# Fitting a nanobody to an archaeal zinc ribbon protein

How does a binder grip a surface that is partly oily and partly charged? The target here is a putative zinc ribbon domain-containing protein from Archaea, and the site mixes methionines, leucines and a proline with an aspartate, an arginine and exposed backbone. A partner has to cover the nonpolar groups while leaving the polar ones either paired or in water.

Target sequence: MVDCESCGMPMEKLGDFGGGKMENRFCVHCCDGEGNLKSREEVRSGMARFMMSPEGETMLGRKIESIEEAEKLAEAHMSNMPAWKD

Starting nanobody (VHH): QVQLVESGGGLVQTGDSLRLSCAASGRTSSIYLMGWFRQAPGKERELVAAILKLFSATYYADFAKGRFTISRDNAKNMLYLRMSSLKPEDTAVYYCAASRKNRYSSRPEDYDYWGQGTQVTVSS

Here is the predicted structure of the unmutated complex.
Amino acid sequence: MVDCESCGMPMEKLGDFGGGKMENRFCVHCCDGEGNLKSREEVRSGMARFMMSPEGETMLGRKIESIEEAEKLAEAHMSNMPAWKD
Amino acid sequence: QVQLVESGGGLVQTGDSLRLSCAASGRTSSIYLMGWFRQAPGKERELVAAILKLFSATYYADFAKGRFTISRDNAKNMLYLRMSSLKPEDTAVYYCAASRKNRYSSRPEDYDYWGQGTQVTVSS
Repeated sequence: MVDCESCGMPMEKLGDFGGGKMENRFCVHCCDGEGNLKSREEVRSGMARFMMSPEGETMLGRKIESIEEAEKLAEAHMSNMPAWKD
Repeated sequence: QVQLVESGGGLVQTGDSLRLSCAASGRTSSIYLMGWFRQAPGKERELVAAILKLFSATYYADFAKGRFTISRDNAKNMLYLRMSSLKPEDTAVYYCAASRKNRYSSRPEDYDYWGQGTQVTVSS
């Protein structure tokens, strides 16, 4: 099991990997249908939506109440990820 | 497997500050949740604070809010708990714990790995 280098989510099964390719550094959620990494803004928006979803609420153990808060947290997190750190 | 070793406990006075450290070794890349628990004599083990790897989200028990700060140094595989404004009721054995699950939990049974504990004693 490895972590997505874009968002940090664990990848175990083939379907977790972008494009269904076990060698991909990025997960299915951070990639387009061909397994290529999405833009930074697309990944941030997806991360923010996940954080506000029922699944995100369960993982976090609390509800993020605004999209502005979620995007701020997502951006801060991405700044530390191998794919996005400056 | 994962080994956790706590340090930094000791005897302090009411109002003092103390920093606990937890060194993690082994297969630490599979750890997504880490936390500090404490257990006073005759009481059940209770969550003090936790940190989730994703988003570095932090969680605190009500008694810890405003006084304690959890942090993690991923490069050094270290977990810290900075405790300030300590009170006699904070006297307990403090345990470092880790979970392979990528989700927050305050329940001890959801943590897979535990340290041996470090004693914190706060005198009047």

All structures and binding effects described here are inferred by computation, not observed in experiments. Residues are numbered sequentially along each chain, without an antibody numbering scheme. Every substitution is in the binder, and each mutant is made from the best design so far and compared with it.

## CDR3 beside target P10

Q: Binder N102, in CDR3, rests against target P10. Could you tell me whether N102M is likely to hurt the interaction?

A: No, it is predicted to help. M102 keeps P10 and also reaches target M59, while binder L54 and R103 lose their contacts with that methionine. A flexible, nonpolar side chain probably suits this oily patch better than an amide, which is costly to remove from water. N102M is carried forward.

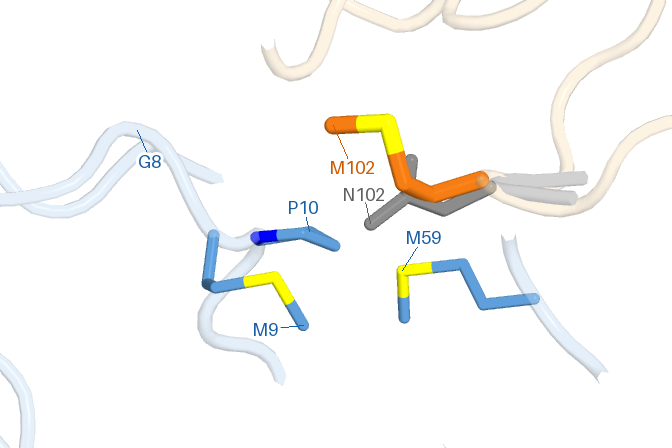
N102M with target G8, M9, P10 and M59, with the old side chain in gray, the new one in orange and target residues in blue. The close-ups each come from a single predicted structure, whose polar contacts are dashed; the description keeps to bonds found in a majority of the models.

## CDR2 against the target helices

Q: Binder L52, in CDR2, lies against target L60. True or false: L52Y would boost the predicted affinity?

A: False; predicted affinity falls sharply. The mutant cannot be placed on the target reliably, so its contacts are unknown. A bulky ring with a polar tip may not fit where the two leucines meet.

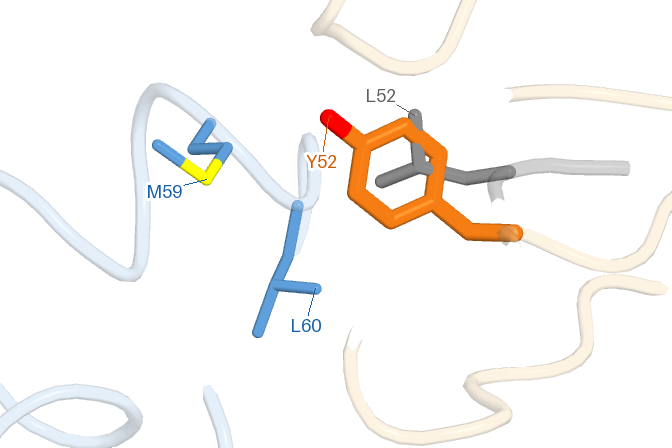
L52Y beside target M59 and L60.

Q: Should I expect L52F, at the same contact with target L60, to boost binding?

A: No, expect a decline. F52 touches target M59 as well as L60. Binder L54 and R103 regain target M59 and binder M102 reaches target M9, but binder Y32 loses its hydrogen bond to target D3. Even without a hydroxyl, a ring here may push the rest of the interface out of position.

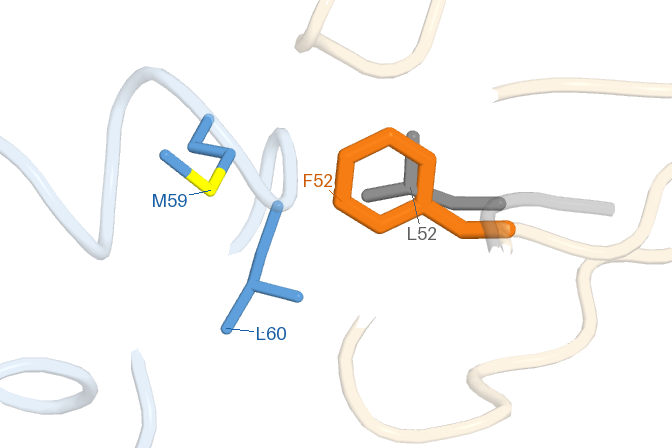
L52F with target M59 and L60.

Q: Binder F55 sits among target M47, M51 and H77 and makes a backbone hydrogen bond to H77. What is the predicted effect of F55S on complex formation?

A: Complex formation is predicted to be strongly disfavored, and no dependable bound arrangement emerges. Serine is too small and polar to replace a phenyl ring among methionines, so the substitution probably removes a hydrophobic anchor.

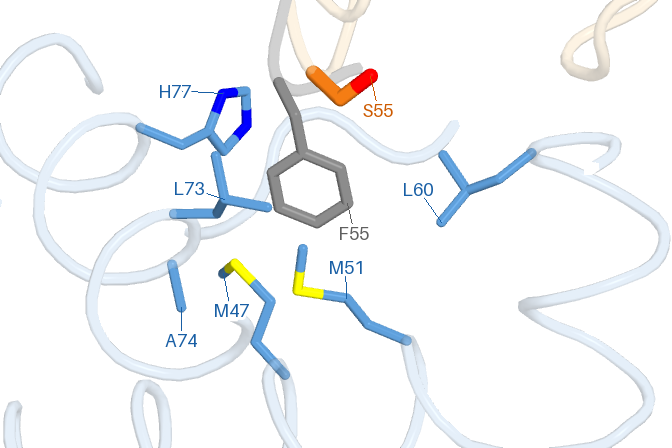
F55S laid onto the earlier design's pose, with target M47, M51, L60, L73, A74 and H77.

## The strands bearing target P10 and D3

Q: Binder M102 touches target P10 and M59. Would the nanobody be expected to bind better or worse after M102E?

A: Much worse, by prediction. E102 holds on to P10 alone, and target M59 returns to binder L54 and R103. The likely cost is a carboxylate against a nonpolar surface, with no salt bridge to compensate for the water it gives up.

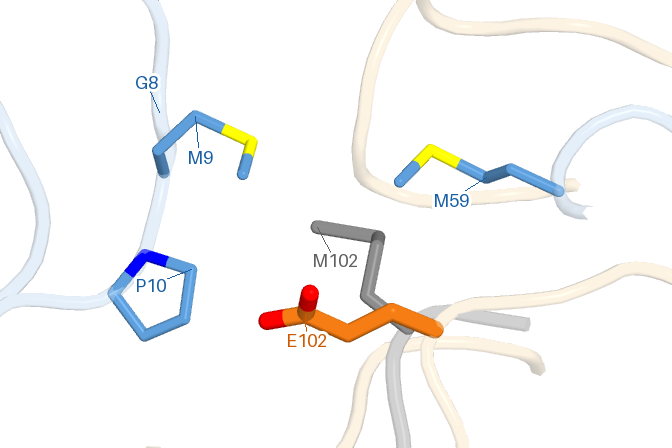
M102E with target G8, M9, P10 and M59.

Q: Up, down or flat: predicted binding after M102Y replaces that same methionine on target P10 and M59?

A: Down. Y102 touches both residues, and binder L54 and R103 also meet target M59, so the contacts alone do not explain the decline. A rigid ring may follow this surface less closely than a chain that can bend.

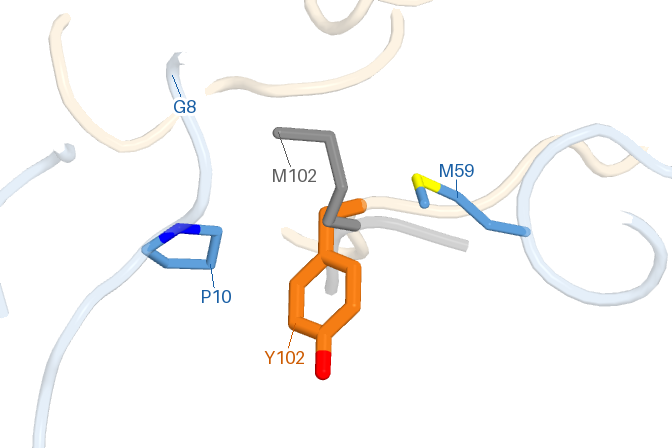
M102Y near target G8, P10 and M59.

Q: Binder Y32, in CDR1, leans on target D3 and P10 and hydrogen-bonds to D3. Is Y32E likely to hurt the interaction?

A: Yes, it is predicted to hurt. The ring's packing and the hydrogen bond are gone, and E32 brings a negative charge close to that of target D3. Binder L54 and F55 pick up target M59, which apparently does not offset the lost contacts and probable repulsion.

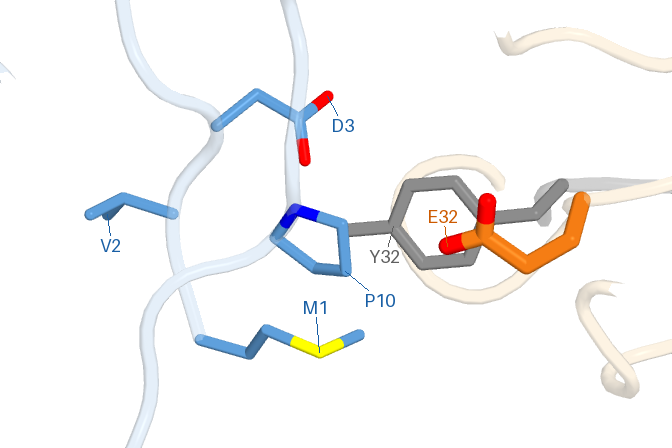
Y32E with target M1, V2, D3 and P10.

## CDR2 around target L60

Q: Binder A57 only grazes target L60 and R62. True or false: A57M would raise the computed affinity?

A: True, computed affinity goes up. M57 settles against both residues, and binder F55 gains target L73, although binder M102 lets go of target M59. The longer chain probably fills space that alanine leaves open beside the leucine and the nonpolar stem of the arginine. The best design so far becomes A57M/N102M.

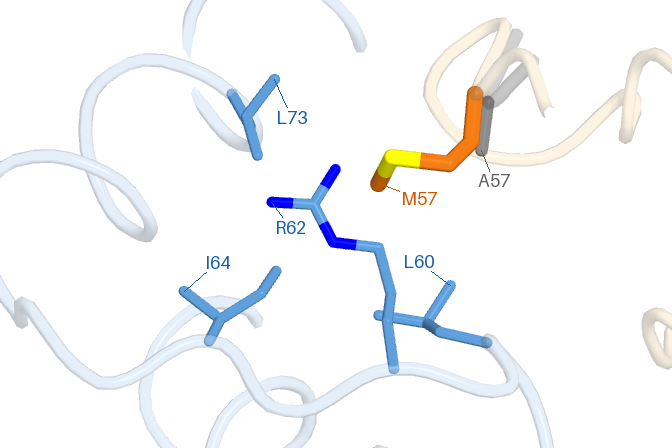
A57M with target L60, R62, I64 and L73.

Q: With M57 in place, binder L52 still rests on target L60. Should I expect L52F to boost binding in this setting?

A: No, expect a steep decline. F52 again adds target M59, binder L54 gains target G8 and M59, and binder M102 gains target M9. However, binder Y32, L54 and F55 lose their packing against target D3, H77 and L73, respectively. As before, the ring seems to win local contact by disturbing the fit elsewhere.

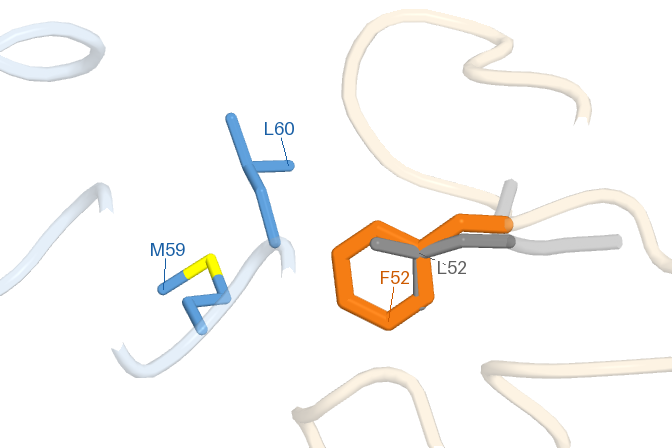
L52F in the A57M/N102M design, with target M59 and L60.

## The patch around target M9 and P10

Q: Binder M102 now touches only target P10. What does M102F do to predicted complex formation?

A: It is predicted to disfavor the complex, although F102 keeps P10 and adds target M59. Binder F55 loses target L73. Since phenylalanine and tyrosine both fall short of methionine, the ring's shape is a more plausible cause than tyrosine's hydroxyl, and simply reaching target M59 is not enough.

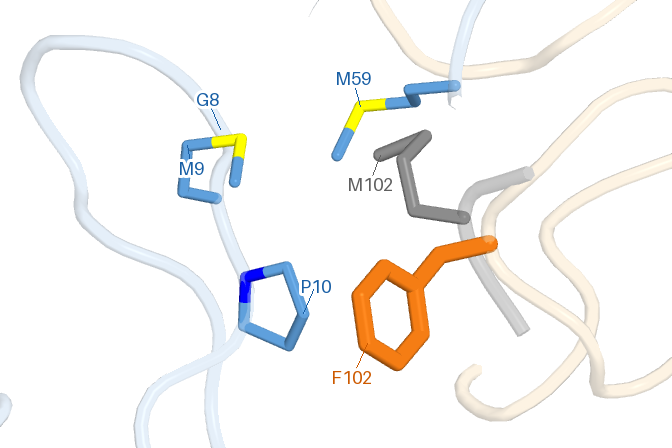
M102F with target G8, M9, P10 and M59.

Q: Binder L54, in CDR2, spans target M9 and H77. Would modelled binding be better or worse after L54T?

A: Far worse, in the model. T54 gives up both partners for target M59. Binder F55 trades target L73 for M59, binder M57 trades target L60 for L73, and binder M102 gains target M9. Threonine is probably too short to bridge strand and helix as leucine does, leaving the loop seated differently.

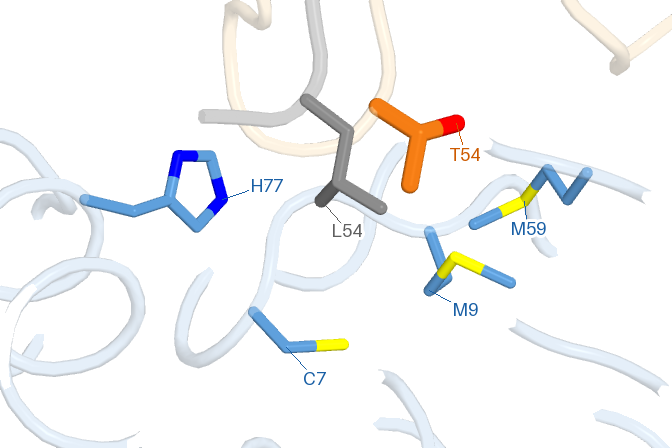
L54T with target C7, M9, M59 and H77.

## CDR1 and CDR2 near the target's N-terminal strands

Q: Binder S29, in CDR1, makes only glancing contact with target D3. Up, down or flat: predicted binding after S29L?

A: Flat. L29 finds no lasting partner on the target, and binder F55 loses target L73 with little apparent consequence. This position seems to lie at the margin, where a larger nonpolar group has nothing to cover. The substitution is not kept.

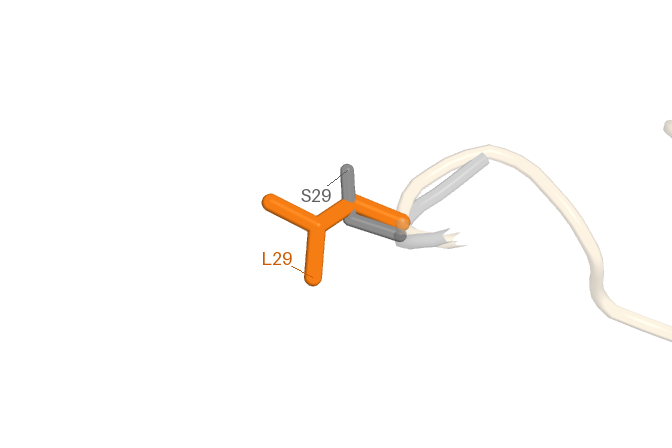
S29L, with no target residue near enough to be drawn.

Q: Could you tell me whether L54P, which replaces the binder leucine lying on target M9 and H77, is likely to hurt the interaction?

A: Yes, it is predicted to hurt badly. P54 keeps target M9 but exchanges H77 for M59. Binder L52 gains target M59, binder F55 leaves target L60 and gains F50 and M59, and binder Y32 loses both its packing and its hydrogen bond with target D3. Like threonine, proline appears to lack leucine's reach, and it may also distort the loop's backbone.

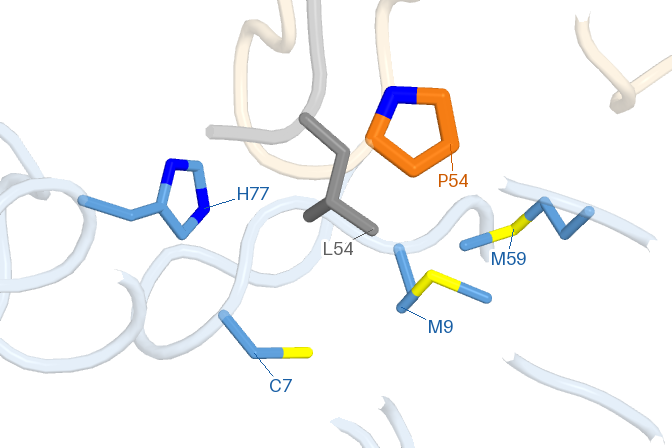
L54P with target C7, M9, M59 and H77.

Q: Binder Y32 now lies against target M1, D3 and P10, still hydrogen-bonded to D3. True or false: Y32F would boost the predicted affinity?

A: False; predicted affinity goes down. F32 retains target M1 and P10 but loses D3. Binder L54 shifts from target H77 to M59, binder F55 gains target F50, and target L73 passes from binder F55 to M57. Because only the hydroxyl is removed, the result suggests that its hydrogen bond matters, perhaps by helping to orient the nanobody.

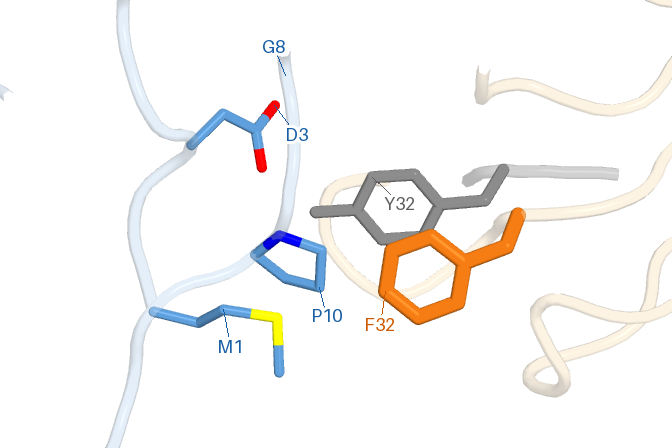
Y32F with target M1, D3, G8 and P10.

Q: Should I expect Y32W to boost binding, in place of that tyrosine on target M1, D3 and P10?

A: No, expect a large drop. W32 touches target M9 and P10 but leaves M1 and D3, and target L73 again passes from binder F55 to M57. Tryptophan can donate a hydrogen bond, but its larger ring apparently cannot present the donor where the aspartate needs it.

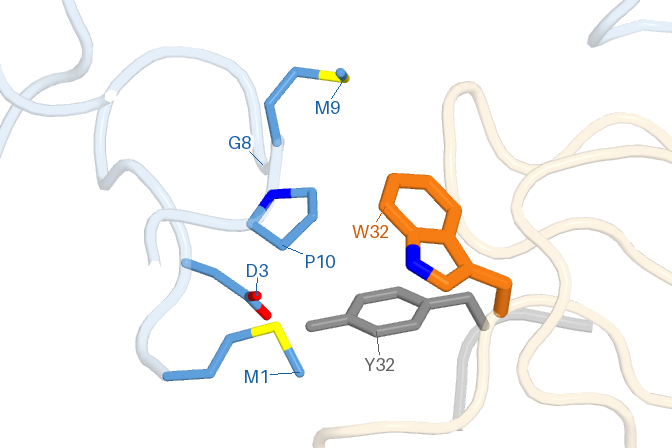
Y32W with target M1, D3, G8, M9 and P10.

## The target stretch from M59 to R62

Q: Binder Y59, in CDR2, lies along target L60 and R62 and hydrogen-bonds to the backbone of L60. How is Y59N predicted to affect complex formation?

A: Complex formation is predicted to be favored. N59 keeps the hydrogen bond without the ring's packing. Binder L52 gains target M59 and binder M102 gains target M9, while binder F55 loses target L73. A compact amide may supply the useful bond while letting its neighbors settle more comfortably. The best design so far becomes A57M/Y59N/N102M.

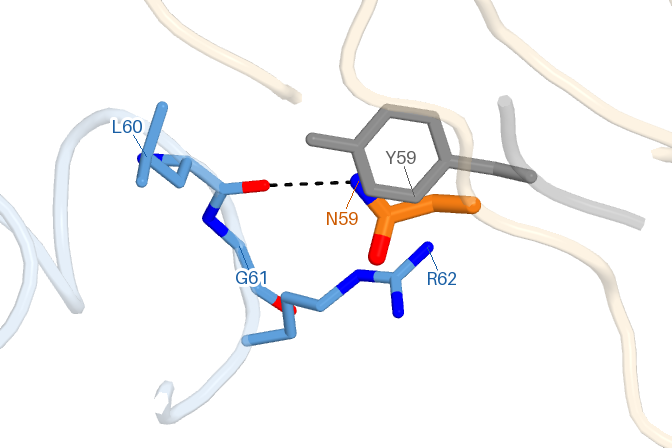
Y59N with target L60, G61 and R62.

Q: Binder Y104, in CDR3, covers target L60 and G61, and its backbone hydrogen-bonds to that of target M59. Would predicted binding be better or worse after Y104R?

A: Much worse, according to the prediction. R104 keeps all those contacts, so they do not explain the drop. Elsewhere, binder T58 loses its backbone hydrogen bond to target R62, binder N59 loses its bond to target L60, and binder M102 leaves target M9. A flexible, positive side chain may unsettle the fit along a stretch that already carries an arginine.

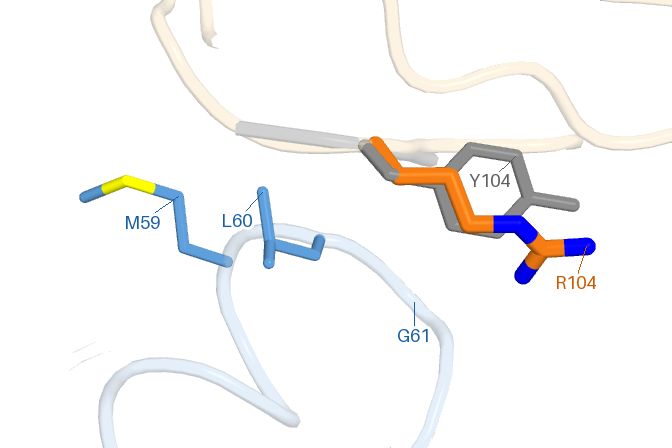
Y104R with target M59, L60 and G61.

Q: Binder M57 presses against target L60 and R62. Up, down or flat: computed binding after M57D?

A: Sharply down, even though D57 still touches L60 and forms a salt bridge with R62. Binder T58 loses its backbone hydrogen bond to that arginine, and binder M102 moves from target M9 to M59. The charge pair probably cannot repay the loss of methionine's nonpolar bulk and the cost of setting a carboxylate against leucine.

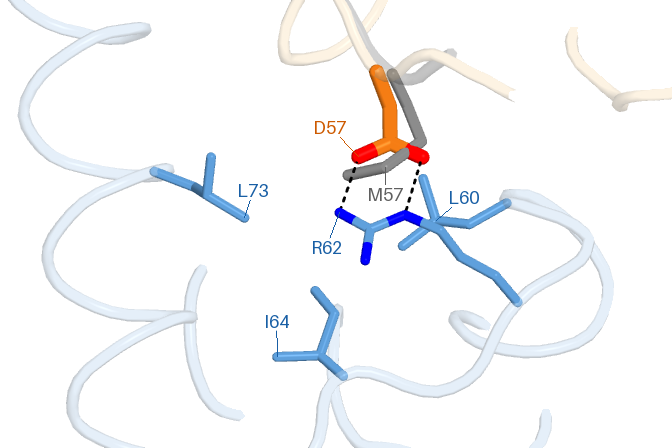
M57D with target L60, R62, I64 and L73.

## CDR1 at target D3

Q: Binder Y32 continues to cover target M1, D3 and P10 and to hydrogen-bond with D3. Is Y32T likely to hurt the interaction?

A: Yes, the predicted harm is large. T32 has no stable contact with the target, and binder M102 loses target M9. Threonine has a hydroxyl, but it presumably needs the length of tyrosine's ring to reach D3, and it offers little surface for packing.

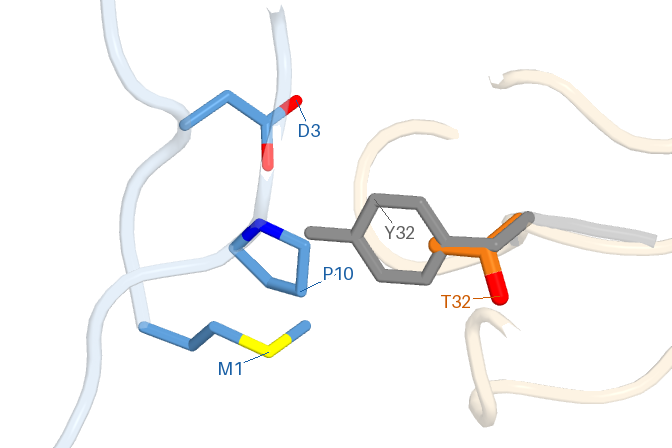
Y32T with target M1, D3 and P10.

## The whole interface

The best design overall is A57M/Y59N/N102M. It is predicted to bind far better than the starting nanobody, and its interface is modelled with confidence.

Final sequence: QVQLVESGGGLVQTGDSLRLSCAASGRTSSIYLMGWFRQAPGKERELVAAILKLFSMTNYADFAKGRFTISRDNAKNMLYLRMSSLKPEDTAVYYCAASRKMRYSSRPEDYDYWGQGTQVTVSS

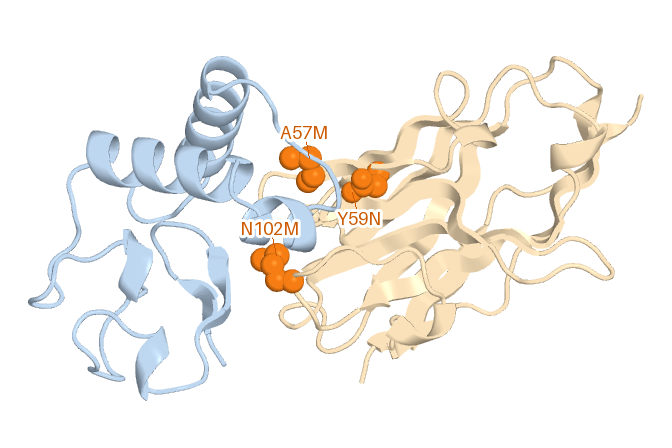
The final complex, with the target in pale blue, the binder in pale orange and the side chains of A57M/Y59N/N102M as orange spheres.

The predictions favor a nonpolar core in CDR2 with closely matched side-chain sizes. Binder F55 supplies a ring against target M47, M51, L60 and H77. Binder L52 fits against target M59 and L60, and binder L54 spans target M9 and H77. Flexible methionines are the best of the residues tried on either side, at binder position 57 against target L60 and R62, and at position 102 against target M9 and P10.

Around that core, the predictions favor precisely placed polar groups. Binder Y32 appears to need both its ring and its hydroxyl at target D3, which also forms a salt bridge with binder K53, a position never varied. Binder T58, N59 and Y104 make hydrogen bonds along target M59 to R62, with a small amide preferred over tyrosine at binder position 59 and tyrosine over arginine at 104.

In the binder, the predictions argue against aromatic rings at 52 and 102, shorter side chains at 54 and 55, and acidic groups at 32, 57 and 102. An extra contact, even a salt bridge, is not expected to help if it disturbs the packing and hydrogen bonds already in place.